Substitutions in a minibinder against a Bacillaceae lysin domain protein

The target is a peptidoglycan-binding lysin domain protein from Bacillaceae: MKVKMQFWLRYGSENLQLPVNPSSFEVASPYGIEVIEVDNLGEVTIPKNRGLKEFRFESFLPAKYDPAYCVHNRIIPPNDFISVIEKWRDAEKPVRFIVTTANINTLVLIPEFAYWPSPPGSPGEVQFSISLKEYRMPVVKKLSPSAPKSPPKPQRPPKQEDKPKIYVVRKGDSLWAIAKRIYNDGSKWPTIYNANKKVIGKNPNLIYPGQKLVIP

The starting binder has 63 residues: MVRLAGMTPEEFYAMAEEFFASGKSLEEFLALLKRLAKGDPTRFRRMAFSGRNYYRYFLARNQ

Co-folded model of the target and the binder:
């Protein structure tokens, strides 16, 4: 008897498990697309990670538990499930995507989430489609100290914009994220805040899309 | 809410009902949906998922 595949999305202390597994999901990469079969045959070969992957699948959110298709009995109202996903998407912070038995445990962003009512006969049930994009934080890894004759070149900074004089706040930005992008150092966010106190106000955590911030 | 092939979900389900009530197969419906998706694989996957679920509902009603 095989352990059932479980689909998890986790952010901070919030953990969502899909109540109904998709029958398959699509994995797209820069070099190809692979389809992973899911269901009672849920053993699949995980493709090599050659770049940032995209995972795409459809499923539904039942209004109540039904052992014929639910993989767990902790069913929440579909609208509550949807609200959590939309909150995570709008936060633009990485969410942990886990597919048990398929060796998937990666950080993702949620670039797309759509939902619509199920066919009649299942009041409150919602069908959905979701896209997940793999997220990687840049990591600078130095060579071992035992290789002094070929020290790694200093990492060229990622392609950066020249320091812009004015930055327009994007959805999901924080002063820390802006400082990280502009100065390559998120800890410099007070420099931006101090230059923009009149626009931002007393709470440096409250900035809004469309605000124009001076970048000293 | 998303539109399916430019239709509301209710319009999409009405189209599916007429299609299956006329005796046509799920395979034929999926071929229609592929044409309606106009080469957009995301639109097709959404419509196909919804269409398969409607077909199961249709079959369950007609047992």
């Amino acid at each position: 008897m095989k352990v059932k595949m479980q689909f998890w999305l986790r952010y901070g202390s919030e953990n969502l498990q899909l109540p109904v597994n998709p029958s398959s999901f699509e994995v797209a990469s820069p070099y190809g697309i692979e389809v992973i079969e899911v269901d009672n045959l849920g053993e699949v070969t995980i493709p090599k990670n050659r770049g940032l992957k995209e995972f795409r699948f459809e499923s539904f959110l039942p209004a109540k538990y039904d052992p014929a298709y639910c993989v767990h009995n902790r069913i929440i109202p579909p609208n509550d499930f949807i609200s959590v996903i939309e909150k995570w998407r709008d936060a633009e912070k990485p969410v942990r995507f886990i597919v048990t038995t398929a060796n998937i445990n990666t950080l993702v962003l949620i670039p797309e989430f759509a939902y619509w009512p199920s066919p009649p006969g299942s009041p409150g049930e919602v069908q959905f489609s979701i896209s997940l994009k793999e997220y990687r934080m840049p990591v600078v890894k130095k060579l071992s100290p035992s290789a002094p004759k070929s020290p790694p070149k200093p990492q060229r900074p990622p392609k950066q914009e020249d320091k812009p004089k004015i930055y327009v706040v994007r959805k999901g930005d924080s002063l820390w994220a802006i400082a990280k992008r502009i100065y390559n150092d998120g800890s410099k966010w007070p420099t931006i805040y101090n230059a923009n106190k009149k626009v931002i106000g007393k709470n440096p955590n409250l900035i809004y899309p469309g605000q124009k911030l001076v970048i000293p | 809410m998303v539109r399916l092939a430019g239709m509301t979900p209710e319009e999409f389900y009405a189209m599916a009902e007429e299609f299956f009530a006329s005796g046509k197969s799920l395979e034929e419906f999926l071929a229609l949906l592929k044409r309606l998706a106009k080469g957009d694989p995301t639109r097709f996957r959404r419509m196909a998922f919804s269409g398969r679920n409607y077909y199961r509902y249709f079959l369950a009603r007609n047992q």

The site spans several target strands, which carry the acidic E26, E58 and E112, the aromatic W116 and the polar Q127, and a loop containing P119 and P120. The binder meets it with helix 3, helix 1 and its N-terminal loop. All structures here are modelled, so every effect on binding is a prediction, not a measurement. Each mutant is made from, and compared with, the best design so far, called the template.

1. What does Y54P do in helix 3? Prediction: it ranks far worse. The tyrosine rests against target P119, whereas the mutant cannot be placed reliably. Proline removes the aromatic ring and lacks the backbone NH that a helix needs, so both packing and fold may suffer.

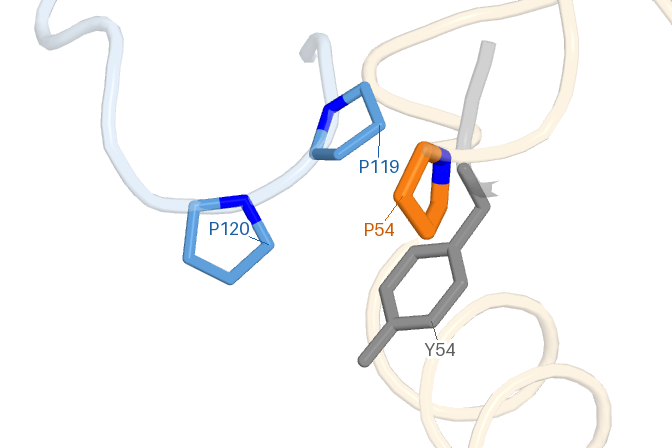
Y54P laid onto the template's pose near target P119 and P120, with the old side chain gray, the new one orange and target residues blue. In every panel, a dashed line is a polar contact in that particular model; the discussion ignores those that don't recur across predictions.

2. How does R46I fare, also in helix 3? Prediction: affinity falls. Arginine forms a salt bridge with target E112, hydrogen-bonds to S129 and lies against W116. Isoleucine touches target W116, Q127, F128 and S129, but its hydrocarbon side chain can make neither polar bond, and new contacts elsewhere apparently fail to compensate.

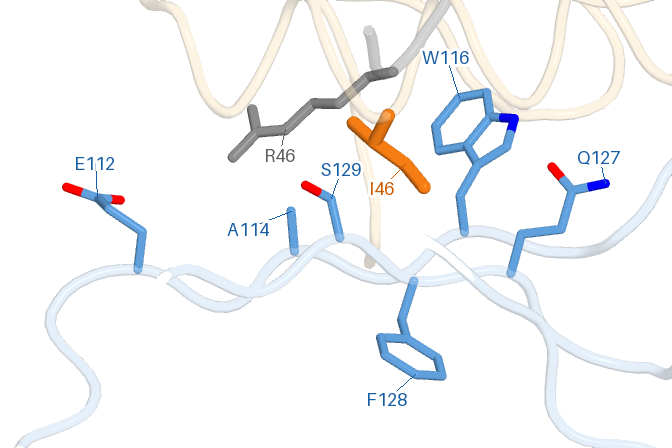
R46I with target E112, W116, Q127, F128 and S129.

3. What about R45I, one position earlier? Prediction: the modelled interface deteriorates sharply. Arginine pairs with target E26 and E58, and without it no dependable binding arrangement emerges. These neighboring acids probably need a positive partner.

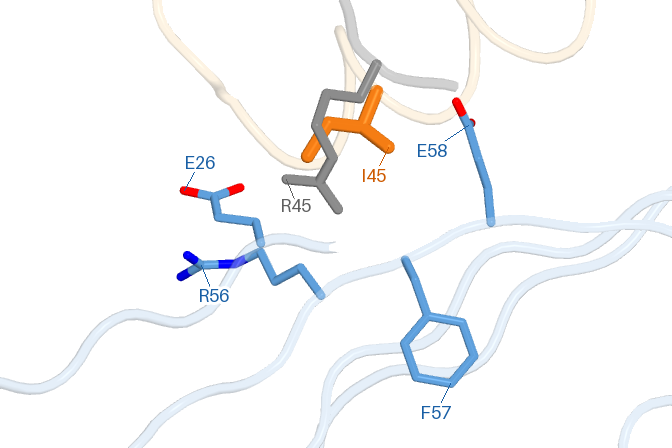
R45I with target E26, R56 and E58.

4. What follows from F49H in the middle of helix 3? Prediction: it ranks much worse. Phenylalanine lies across target E58, S59 and Q127; with histidine, the binder's position becomes uncertain. A smaller, more polar ring may cover this strand surface poorly.

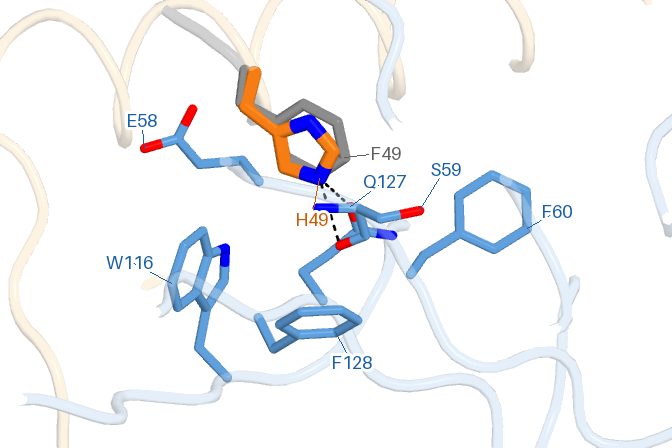
F49H with target E58, S59, F60 and Q127.

5. How does helix 1 respond to Y13P? Prediction: binding weakens. Tyrosine hydrogen-bonds to the backbone of target P117 and leans on S118 and P119. Proline keeps no consistent contact, and the binder docks differently, perhaps through losing this anchor or distorting the helix.

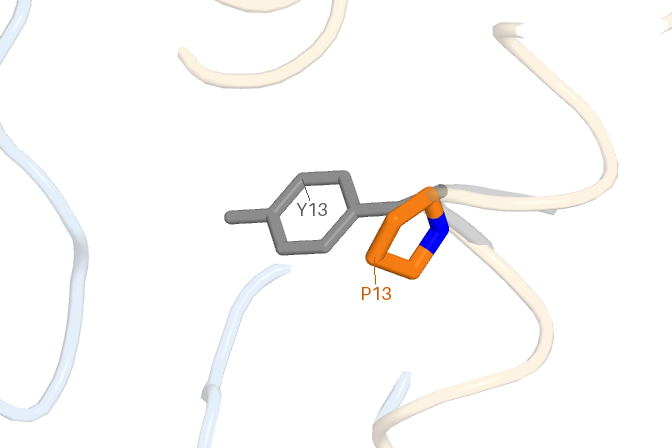
Y13P, with the old binder laid onto the new pose and no target residue close enough to draw.

6. And Y13R at the same position? Prediction: affinity drops steeply. The tyrosine's contacts with target P117 to P119 give way to an unreliable model of the complex. Arginine can donate hydrogen bonds, but its flexible, charged chain seems ill suited to this uncharged stretch.

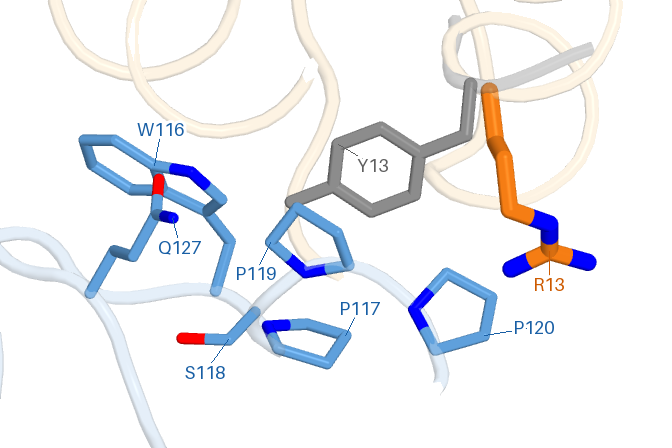
Y13R laid onto the template's pose near target P117, S118 and P119.

7. What does N53S change in helix 3? Prediction: affinity rises, and this mutant becomes the template. Asparagine touches target P119 and Q127. Serine keeps the P119 contact and hydrogen-bonds to Q127, suggesting that the shorter side chain puts its polar group at a better distance.

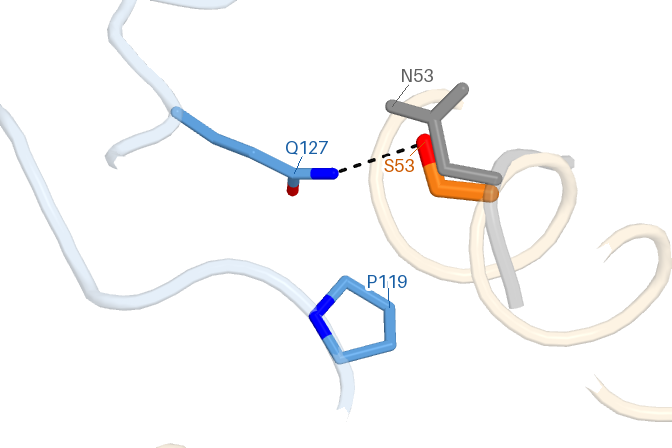
N53S with target P119 and Q127.

8. Does A60K matter, near the end of helix 3? Prediction: the ranking is essentially unchanged, and the template keeps alanine. Neither residue contacts the target consistently, so the added charge seems to have no partner.

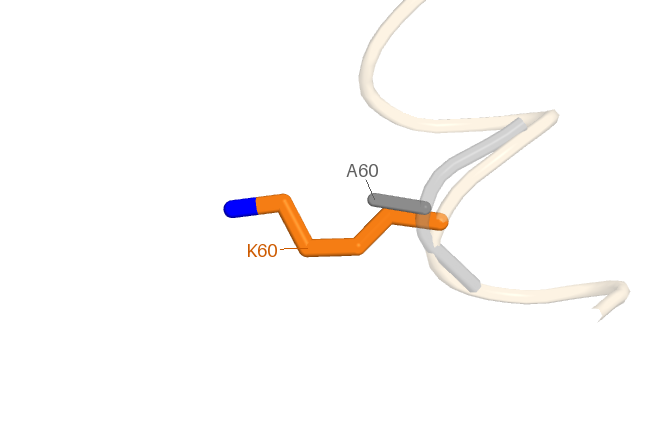
A60K, with no target residue close enough to draw.

9. What happens with S53G? Prediction: the modelled interface deteriorates greatly. Glycine loses the hydrogen bond to target Q127 and only grazes P119. Binder R46 also loses its salt bridge to target E112, and binder Y57 slides from target P119 to G121. Removing the side chain may loosen both the contact and the helix.

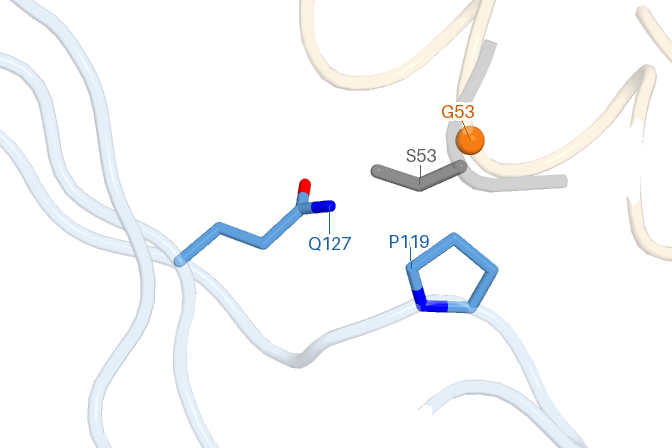
S53G with target P119 and Q127.

10. How does Y13R behave now that the template carries S53? Prediction: it again ranks far worse. Tyrosine still holds target P117 to P119, while the arginine mutant has no trustworthy placement. Its apparent mismatch with this surface persists.

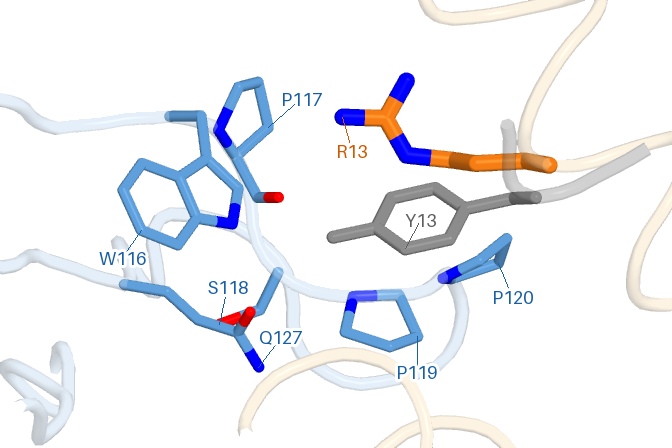
Y13R laid onto the S53 template's pose near target P117, S118 and P119.

11. What is the effect of S50A in helix 3? Prediction: binding strengthens, and the substitution joins the template. Serine hydrogen-bonds to target W116 and Q127; alanine simply sits against W116. Binder V2 also picks up a backbone hydrogen bond with target Y115. A helix-favoring methyl group beside the indole ring may be worth more than polar bonds that must compete with water.

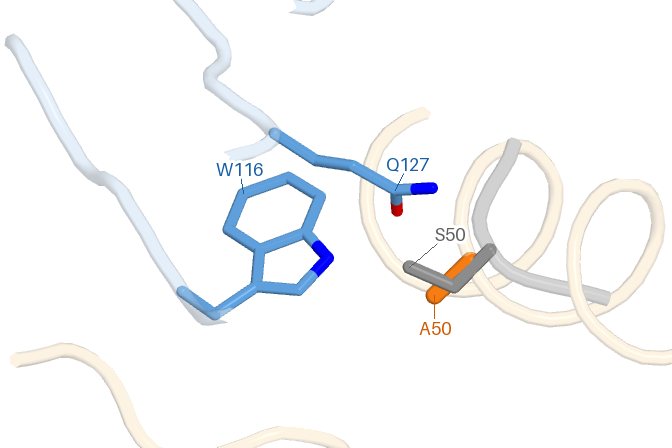
S50A with target W116 and Q127.

12. What comes of P41R at the start of helix 3? Prediction: the modelled interface improves, and R41 is carried forward. Proline has no lasting target contact. Arginine reaches target E26 to form a salt bridge and lies along I33, while binder R45 gains a hydrogen bond to target S24. The long, positive side chain appears to suit an acid with a hydrophobic neighbor.

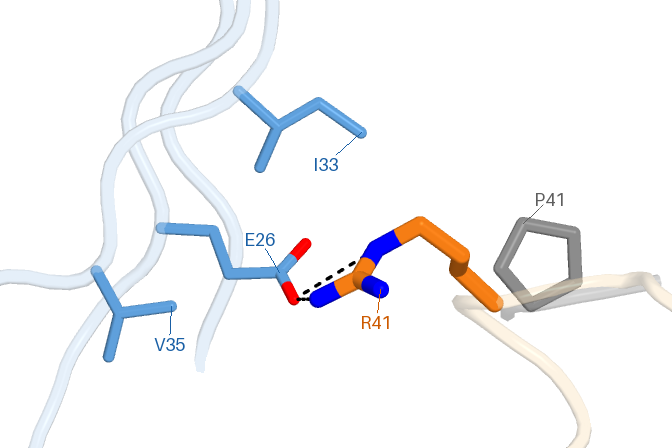
P41R with target E26, I33 and V35.

13. How does R46I fare in this template? Prediction: affinity falls sharply. Isoleucine touches target W116 and S129 but gives up the E112 salt bridge and the S129 hydrogen bond. Binder L4 and P9 also lose touch with target W116. Hydrophobic contact again seems unable to replace arginine's polar bonds.

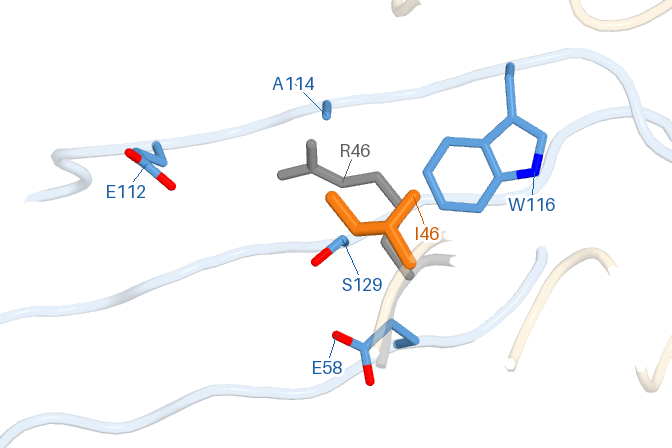
R46I with target E112, W116 and S129.

14. What does Y13K do in helix 1? Prediction: binding weakens greatly. The tyrosine's ring and hydrogen bond are gone from target P117 to P119, and the docking becomes doubtful. Like arginine, lysine brings a charge to a stretch with no acid to receive it.

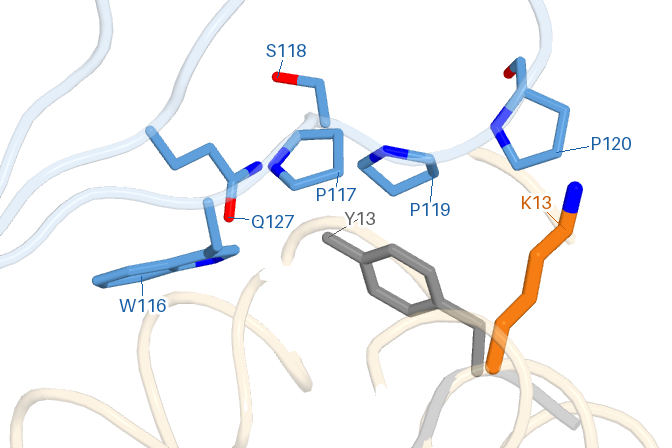
Y13K laid onto the template's pose near target P117, S118 and P119.

15. What about Y54L in helix 3? Prediction: it ranks far worse. Leucine still touches target P119, as tyrosine does, but binder Y57 loses that proline and binder R45 loses its bond to target S24. Since leucine suits helices, this result and Y54P together suggest that the aromatic ring matters, perhaps as a flat face for the proline.

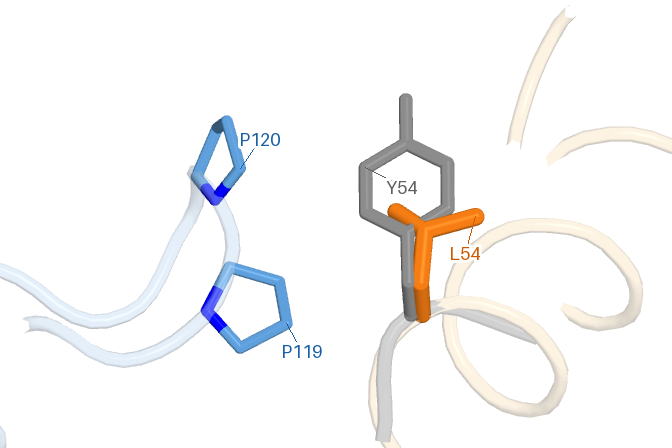
Y54L with target P119 and P120.

16. How does F49L compare with the template? Prediction: the modelled interface deteriorates. Leucine meets the same target residues as phenylalanine, E58, S59 and Q127, although binder A50 loses contact with target W116. Taken with F49H, this suggests a need for a side chain that is both broad and nonpolar.

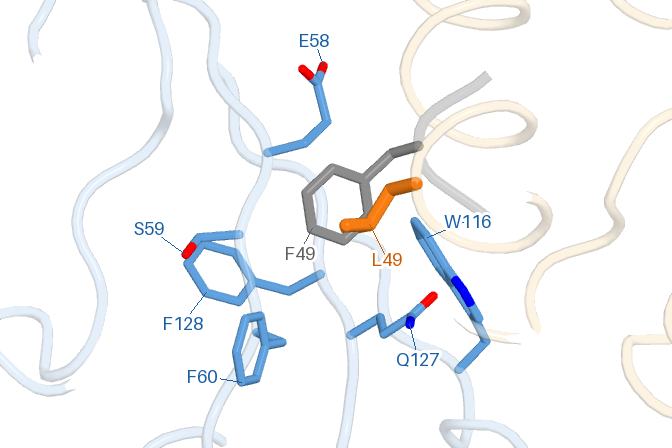
F49L with target E58, S59, W116 and Q127.

17. What results from R46K? Prediction: affinity falls a long way. Lysine keeps the salt bridge to target E112 and touches W116 and S129, but the S129 hydrogen bond disappears, and binder Y57 shifts from target P119 to G121. Charge alone seems insufficient: arginine's flat guanidinium group can bond to several partners at once, as neither lysine nor isoleucine does here.

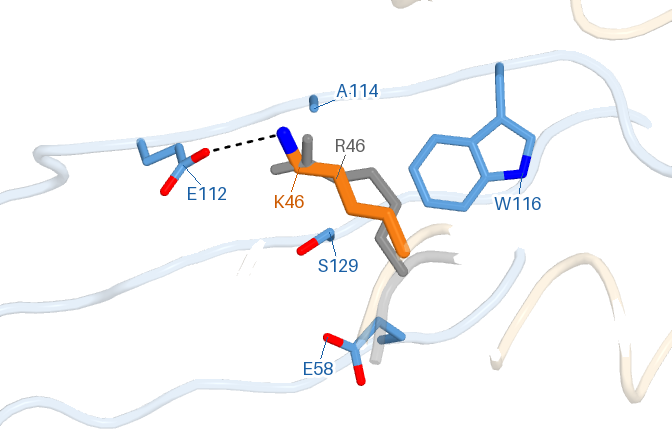
R46K with target E112, W116 and S129.

18. What does Y13F do to the helix 1 contact? Prediction: it ranks worse. Phenylalanine still rests on target S118 and P119 but cannot hydrogen-bond to the P117 backbone. Only the hydroxyl is removed, which points to that bond as a real contributor in the model.

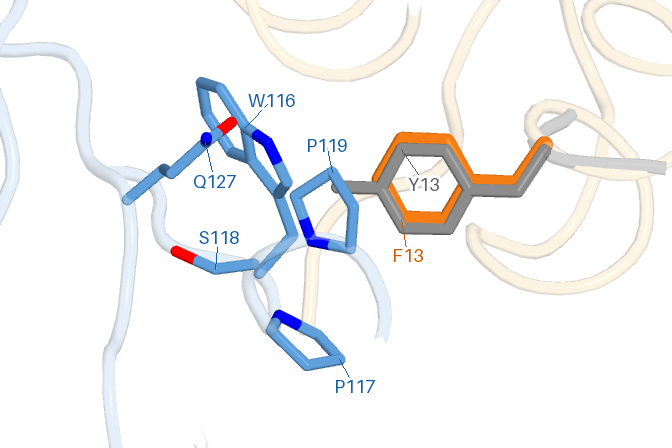
Y13F with target P117, S118 and P119.

The best design carries N53S, S50A and P41R and ranks far better than the start, with a confidently modelled interface: MVRLAGMTPEEFYAMAEEFFASGKSLEEFLALLKRLAKGDRTRFRRMAFAGRSYYRYFLARNQ

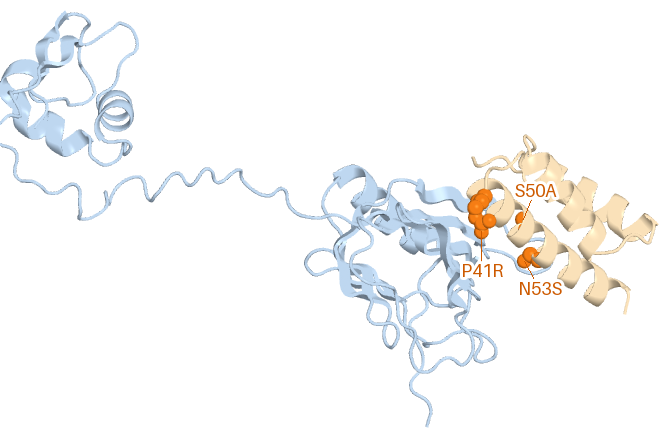
The whole final complex, with the target pale blue, the binder pale orange and the side chains that differ from the start as orange spheres.

What, then, does this target want from a binder? At its acidic residues, the predictions favor arginine: binder R41 for target E26, R45 for E26 and E58, and R46 for E112 and S129. At its proline-rich stretch they favor tyrosines, with binder Y13 supplying a ring and a hydroxyl for the target P117 backbone, and Y54 lying against target P119.

Between these patches, the predictions favor phenylalanine at binder position 49 and small residues nearby: alanine at 50 against target W116, and serine at 53 to bond with target Q127. Binder V2, L4 and P9 also cover target W116, and binder Y57 meets target P119 and P120, though these positions are untested.

The predictions argue against proline at binder 13 or 54, positive charge at 13, glycine at 53, isoleucine at 45 or 46, and histidine at 49. Even the conservative-looking R46K, F49L and Y13F are predicted to weaken binding.